Designing a minibinder for an OmpH family protein

The target is an OmpH family outer membrane protein from Cellvibrionales.

Target sequence: MLAVTILSFSNSIFAEEKIAVFDASTAIMASNPAQARIKSALERSDIVALKAKIEGLAADLQGLEKEAESKRLTWSKEEIAEHNKKREYARADYELAGRKYQAETQQIQQSIVQEFQPKTEAALKLVIESEDITLVLRREVVIHFSPKLDITAKVVDLMNKVAPVKDSSAP

Starting binder: SNEEKAKQFEKNMKLHFKLLDLMFELGERGKKAQARGDSEDSLKELASLVAQFGKALRENQATMAAIAQ

All structures and outcomes here, whether gains, losses or ties, are computed predictions rather than measurements.

1. With the starting binder as the reference, what does S48->R in its second helix do? Result: The mutant ranks about the same, and the change is dropped. Serine only grazes the target's A153, while arginine rests against it, a contact that apparently adds little.

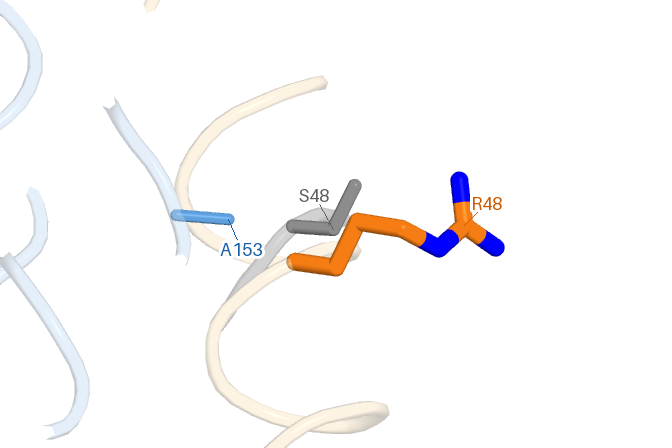
S48->R beside A153, with the old side chain gray, the new one orange and target residues blue. Here and below, any dashes link polar atoms that lie close in one sampled model; the text counts only contacts that most of the models share.

2. How do A6->E and M13->I, both in the first helix, fare? Result: The mutant ranks far lower. E6 forms a salt bridge with the target's R91 but sits near the like-charged E95. M13 lay against the target's Y94, G98 and Y101, whereas the shorter isoleucine reaches only G98. Repulsion, lost aromatic packing or both could be responsible.

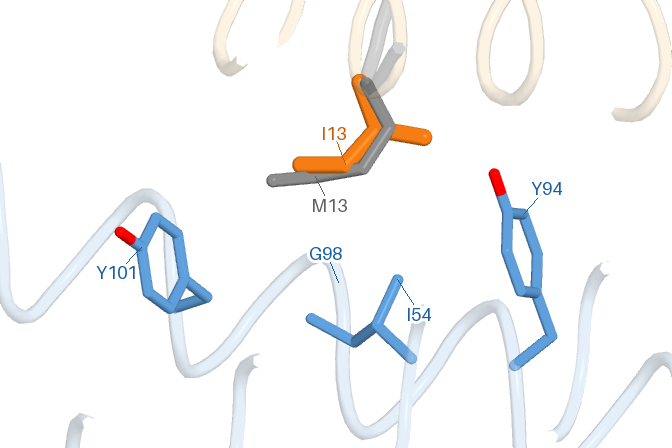
M13->I with target residues I54, Y94, G98 and Y101.

3. What about F24->L with Q34->N in the first helix? Result: The ranking holds level, so neither is kept. Of the target's I38, K39 and L42, leucine retains only I38, and N34 loses the hydrogen bond to the backbone of the target's N160. A new salt bridge from binder D21 to target K51 may compensate.

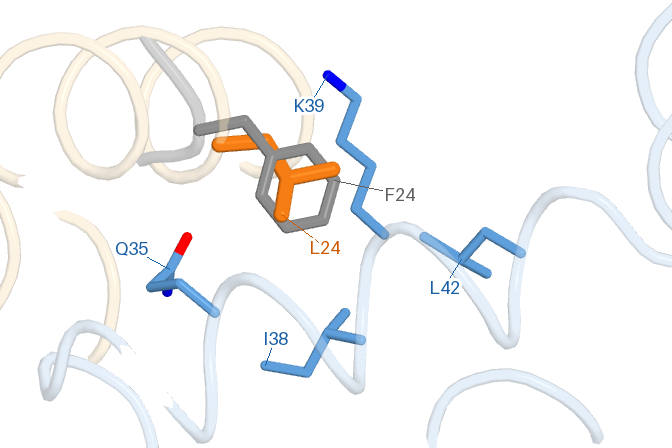
F24->L with target residues Q35, I38, K39 and L42.

4. Suppose the same helix takes F9->I and F24->Y? Result: This mutant ranks far lower. It has no reliably predicted placement, so its contacts are unknown. F9 had covered the target's Y94, E95, G98 and R99, and F24 the patch around I38. Removing one ring or adding a polar hydroxyl to the other could spoil the fit.

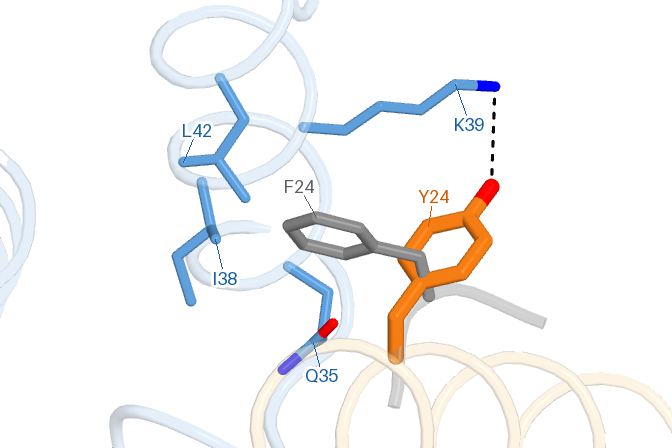
F24->Y with target residues Q35, I38, K39 and L42.

5. What follows from K44->R and R58->E in the second helix? Result: The two designs rank alike, and the reference stays. Position 44 moves from the target's D157 to A153, near the positive K154. Position 58 gives up a faint touch on the target's S25 and T26. Neither appears to anchor this design.

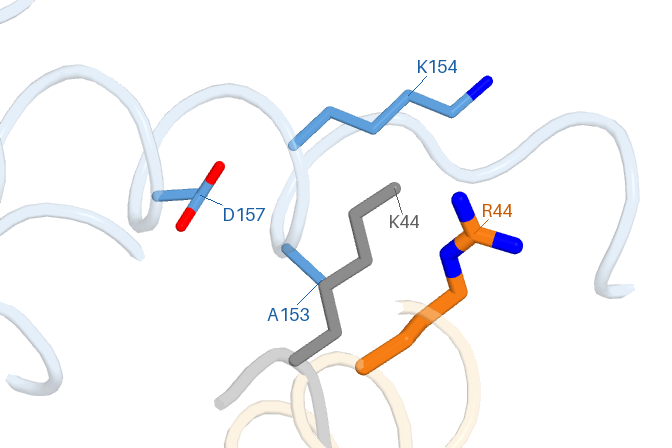
K44->R with target residues A153, K154 and D157.

6. How does K14->M in the first helix compare? Result: It ranks higher and becomes the reference. Both side chains merely brush the target's Y94, so local contacts do not explain the gain. The binder shifts, however: its Q34 gains a hydrogen bond to target D157, and its D38 bridges to target K161, while some packing is lost elsewhere. The new placement may be what helps.

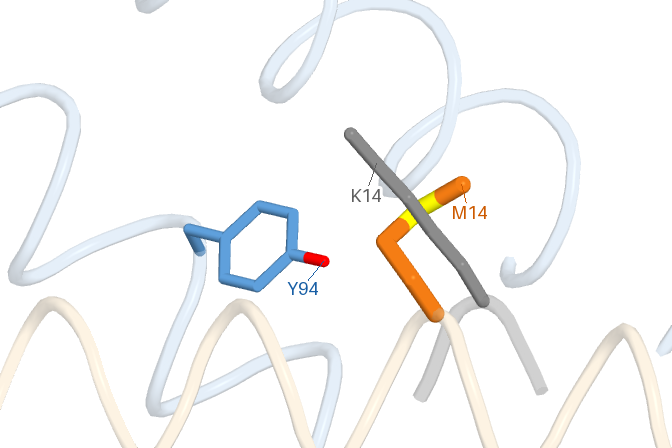
K14->M with target residue Y94.

7. What happens with one change in each helix, H16->L and L57->F? Result: The mutant ranks lower. Leucine, like histidine, lies against the target's Y101 but has no side-chain hydrogen bonding to offer. F57 keeps the target's M29 and trades S25 for Q109. Binder Q34 also loses its hydrogen bonds to target D157 and N160. Neither change can be singled out.

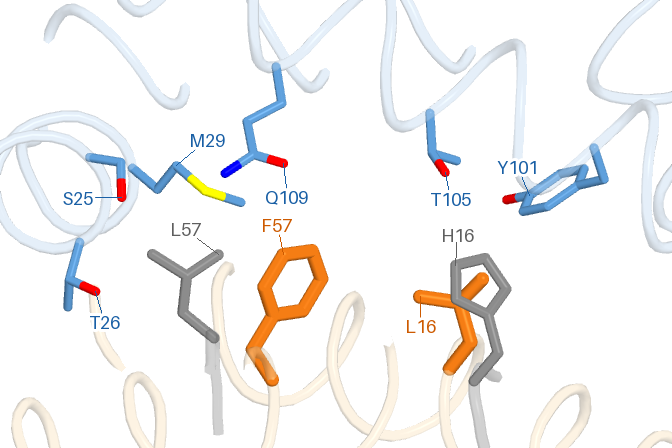
H16->L and L57->F with target residues S25, T26, M29, Y101, T105 and Q109.

8. And L46->R together with M64->Q in the second helix? Result: The mutant ranks higher, and both changes enter the reference. L46 had pressed a hydrophobic side chain against the target's acidic D157, where arginine now makes a salt bridge. Q64 keeps methionine's contact with target Q102, leaves Q106, and hydrogen-bonds to T105 and Q109. Both suit their polar surroundings, but this mutant cannot apportion the credit.

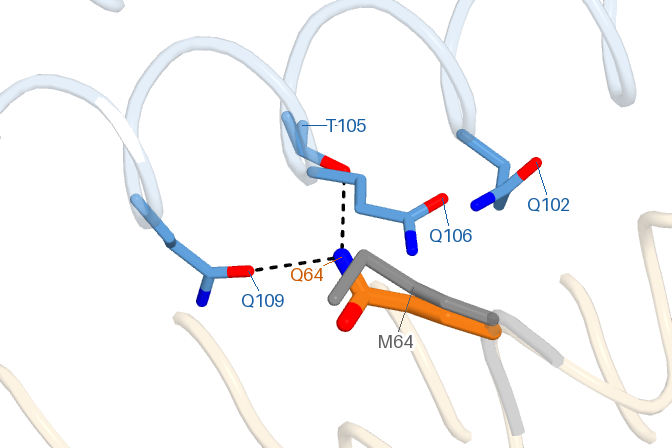
M64->Q with target residues Q102, T105, Q106 and Q109.

9. What if L43->K accompanies the reversal Q64->M? Result: The ranking is essentially unchanged, so the reference keeps L43 and Q64. Lysine loses leucine's slight contact with target D157. Methionine exchanges the two hydrogen bonds for packing on target Q106. This suggests that R46 supplied more of the previous gain, although the second change clouds the comparison.

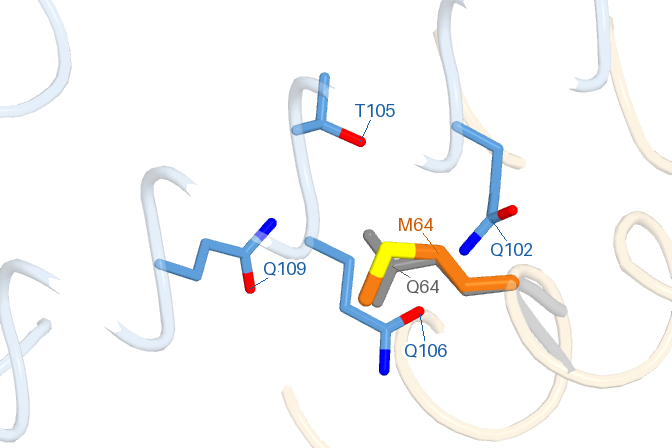
Q64->M with target residues Q102, T105, Q106 and Q109.

10. Where do E3->S and G27->Q in the first helix leave the design? Result: It ranks far lower. Serine forfeits salt bridges to the target's R87 and R91. Glycine had scarcely met the target's Q35, whereas glutamine presses on both N32 and Q35, and the binder shifts. Either lost charge pairing or added bulk could be the cause.

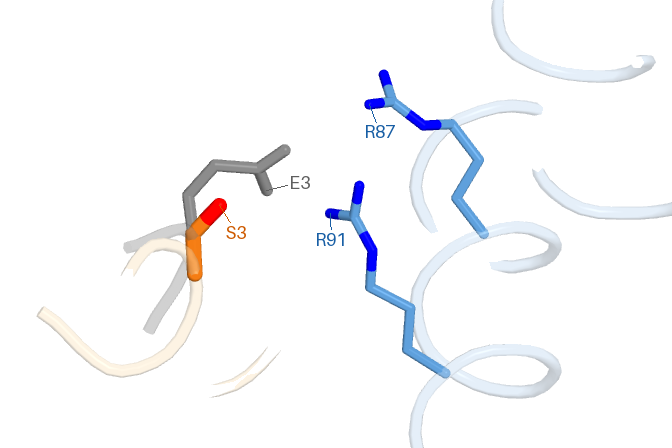
E3->S with target residues R87 and R91.

11. What does L57->Q do in the second helix? Result: It ties with the reference and is set aside. Glutamine still lies against the target's M29, and hydrogen bonds to S25 and T26 replace leucine's packing on S25. This partly polar patch seems to accept either chemistry.

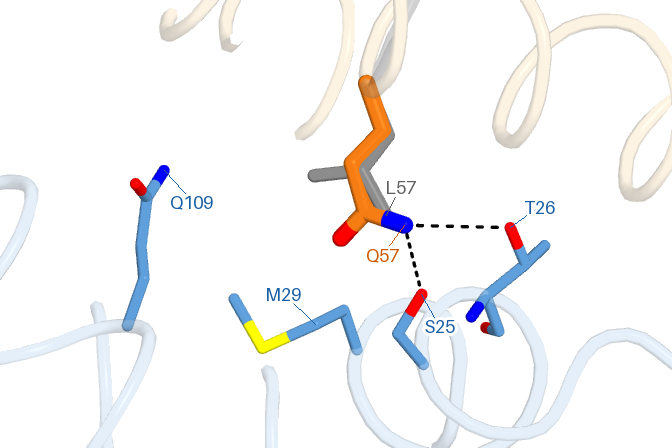
L57->Q with target residues S25, T26, M29 and Q109.

12. How does V50->A in that helix fare? Result: The mutant ranks about level and is not retained. Valine spans the target's T152, A153 and V156, while alanine reaches only A153. Binder Q34 and R46 gain contacts with target D157, perhaps offsetting the loss.

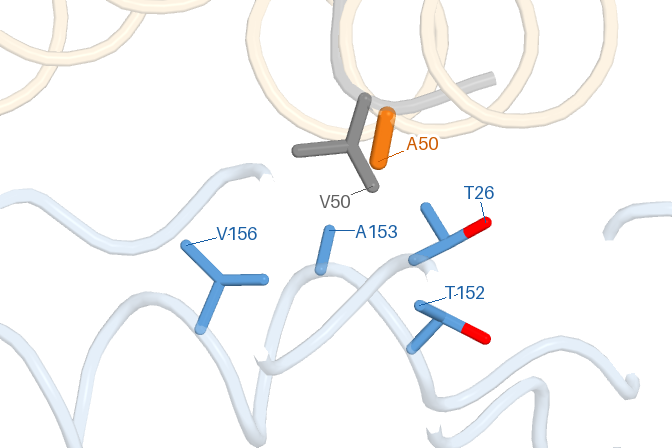
V50->A with target residues T26, T152, A153 and V156.

13. What comes of E3->M, near the binder's N-terminus? Result: The ranking scarcely moves, and E3 stays. The salt bridges to target R87 and R91 disappear, as does the one between binder K7 and target E65. They seem dispensable, which makes G27->Q the likelier cause of the drop in mutant 10.

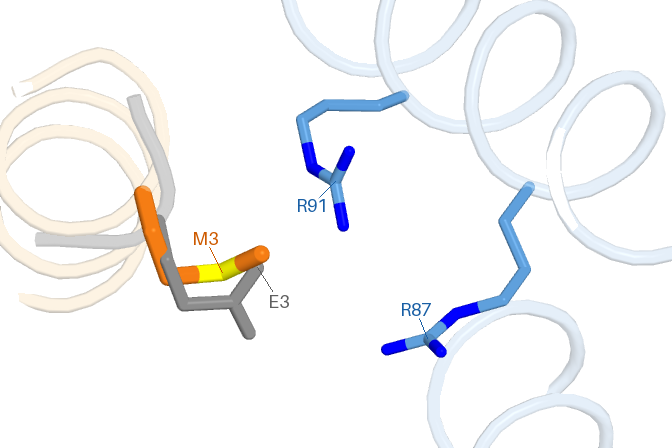
E3->M with target residues R87 and R91.

14. What about K7->N, one helical turn along? Result: The mutant ranks far lower. Lysine's salt bridge to target E65 gives way to a hydrogen bond with target R91. Yet mutant 13 lost that bridge harmlessly, so it is an incomplete explanation. Asparagine's weaker preference for helices may contribute, as may the lost contacts of binder H16 with target T105 and binder Q34 with target N160.

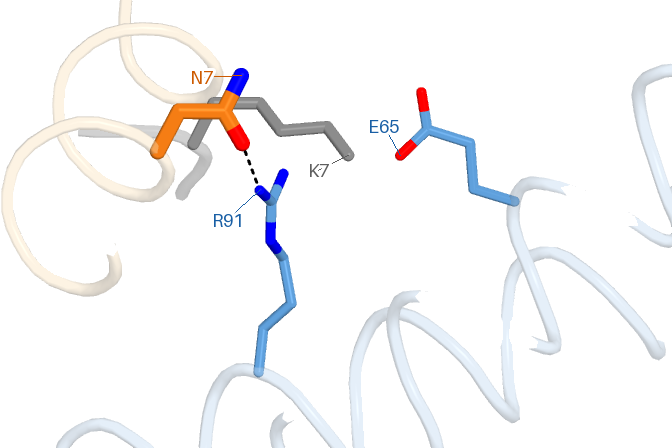
K7->N with target residues E65 and R91.

15. How does the first helix respond to M23->Q? Result: The mutant ranks alongside the reference, which stands. Methionine just grazes the target's Q35 and Q109, and glutamine grazes only Q35, so there is probably little to lose.

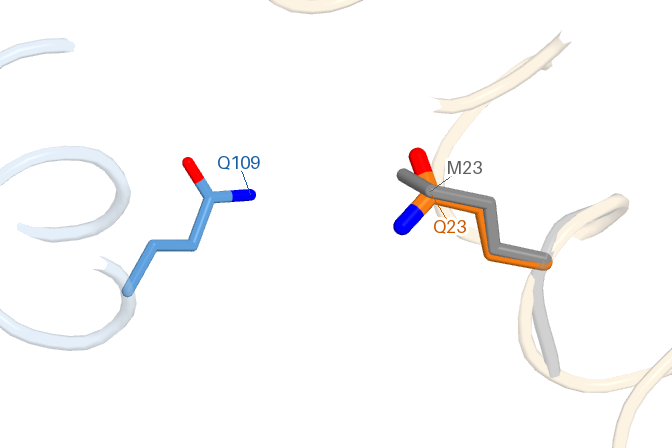
M23->Q with target residue Q109.

16. Suppose K31->H in the first helix joins V50->S in the second? Result: Ranking is about equal, and neither is adopted. Histidine takes over lysine's contact with target N32. Serine, like alanine earlier, touches only target A153, and binder Q34 and R46 again gain contacts with target D157. Position 50 appears to tolerate small residues, even a polar one.

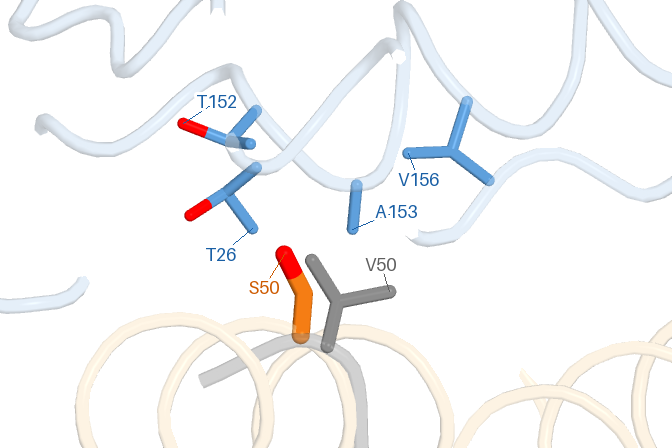
V50->S with target residues T26, T152, A153 and V156.

17. What does F24->I do on its own? Result: It ranks far lower. Isoleucine keeps the target's K39 and L42 but loses Q35 and I38, and the binder shifts. Leucine, tolerated in mutant 3 alongside another change and on an earlier reference, did retain I38. Shape may therefore matter more than aromaticity, with isoleucine's branch near the backbone fitting poorly.

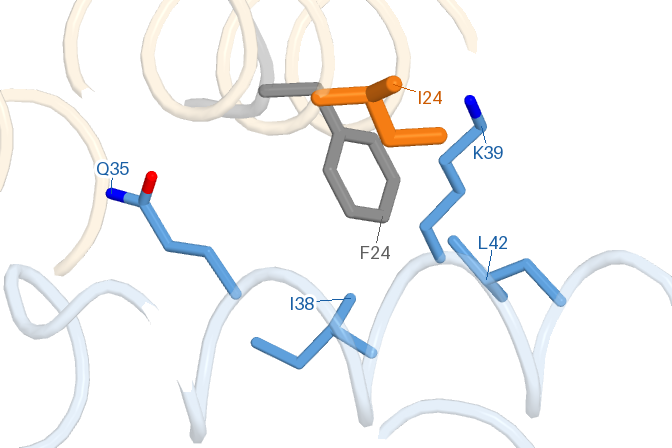
F24->I with target residues Q35, I38, K39 and L42.

18. What happens when M23->H is paired with Q69->W at the binder's C-terminus? Result: The mutant ranks much the same, and both are left behind. H23 only brushes target Q35. W69 loses a backbone hydrogen bond to target R99 and hardly touches it, so the large ring apparently finds nothing to settle against.

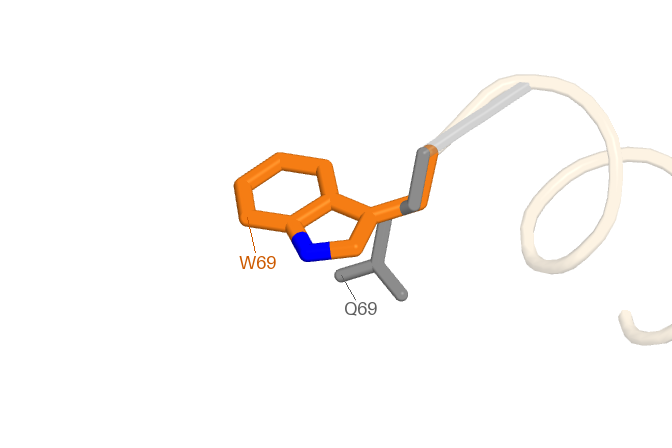
Q69->W, with no target residue near enough to be drawn.

19. How does E3->D in the first helix compare? Result: The ranking is effectively the same, and the reference stands. Aspartate is shorter but carries the same charge and preserves both salt bridges, to the target's R87 and R91.

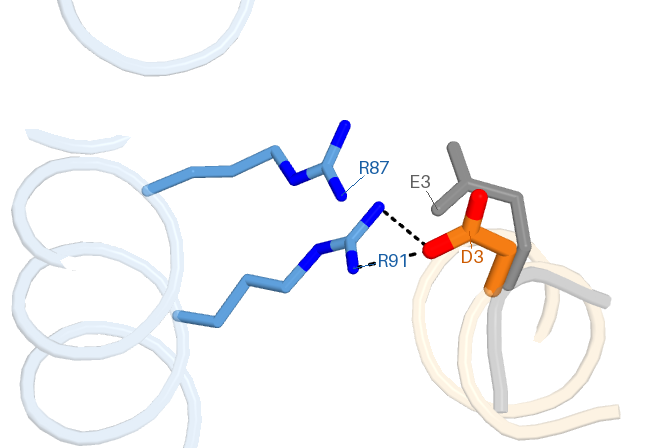
E3->D with target residues R87 and R91.

The best design is mutant 8, carrying K14->M, L46->R and M64->Q. It ranks far higher than the starting binder, and its interface is predicted with confidence.

Final binder: SNEEKAKQFEKNMMLHFKLLDLMFELGERGKKAQARGDSEDSLKERASLVAQFGKALRENQATQAAIAQ

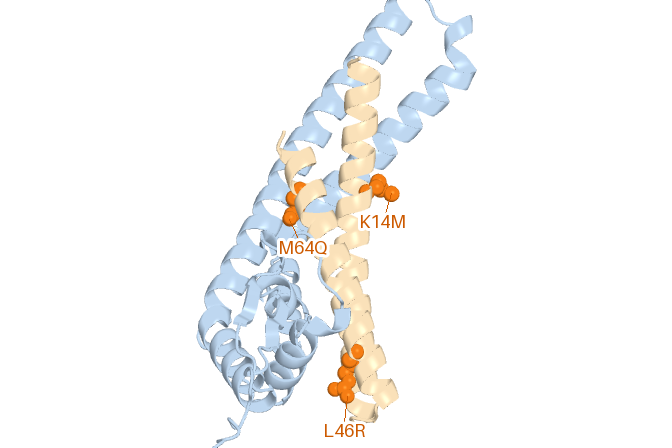
The final complex, with the target pale blue, the binder pale orange and side chains that differ from the start as orange spheres.

What does this target want? The predictions favor large hydrophobic side chains along the binder's first helix: F9 and M13 against the target's Y94 and G98, F17 against I54 and Y101, and F24 reaching I38. Of these, only position 24 was changed alone, and F17 was never varied. They also favor methionine at binder position 14, lysine at 7, and probably arginine at 46, opposite the target's D157. Binder H16, which hydrogen-bonds to target T105, is best retained on present evidence.

Binder positions 3, 23, 50 and 64 accept varied chemistry, and 57 takes leucine or glutamine. The predictions argue against isoleucine at 24, asparagine at 7 and probably bulk at 27, and against the pairs E6 with I13, I9 with Y24, and L16 with F57. An extra hydrogen bond or salt bridge does not by itself promise stronger predicted binding.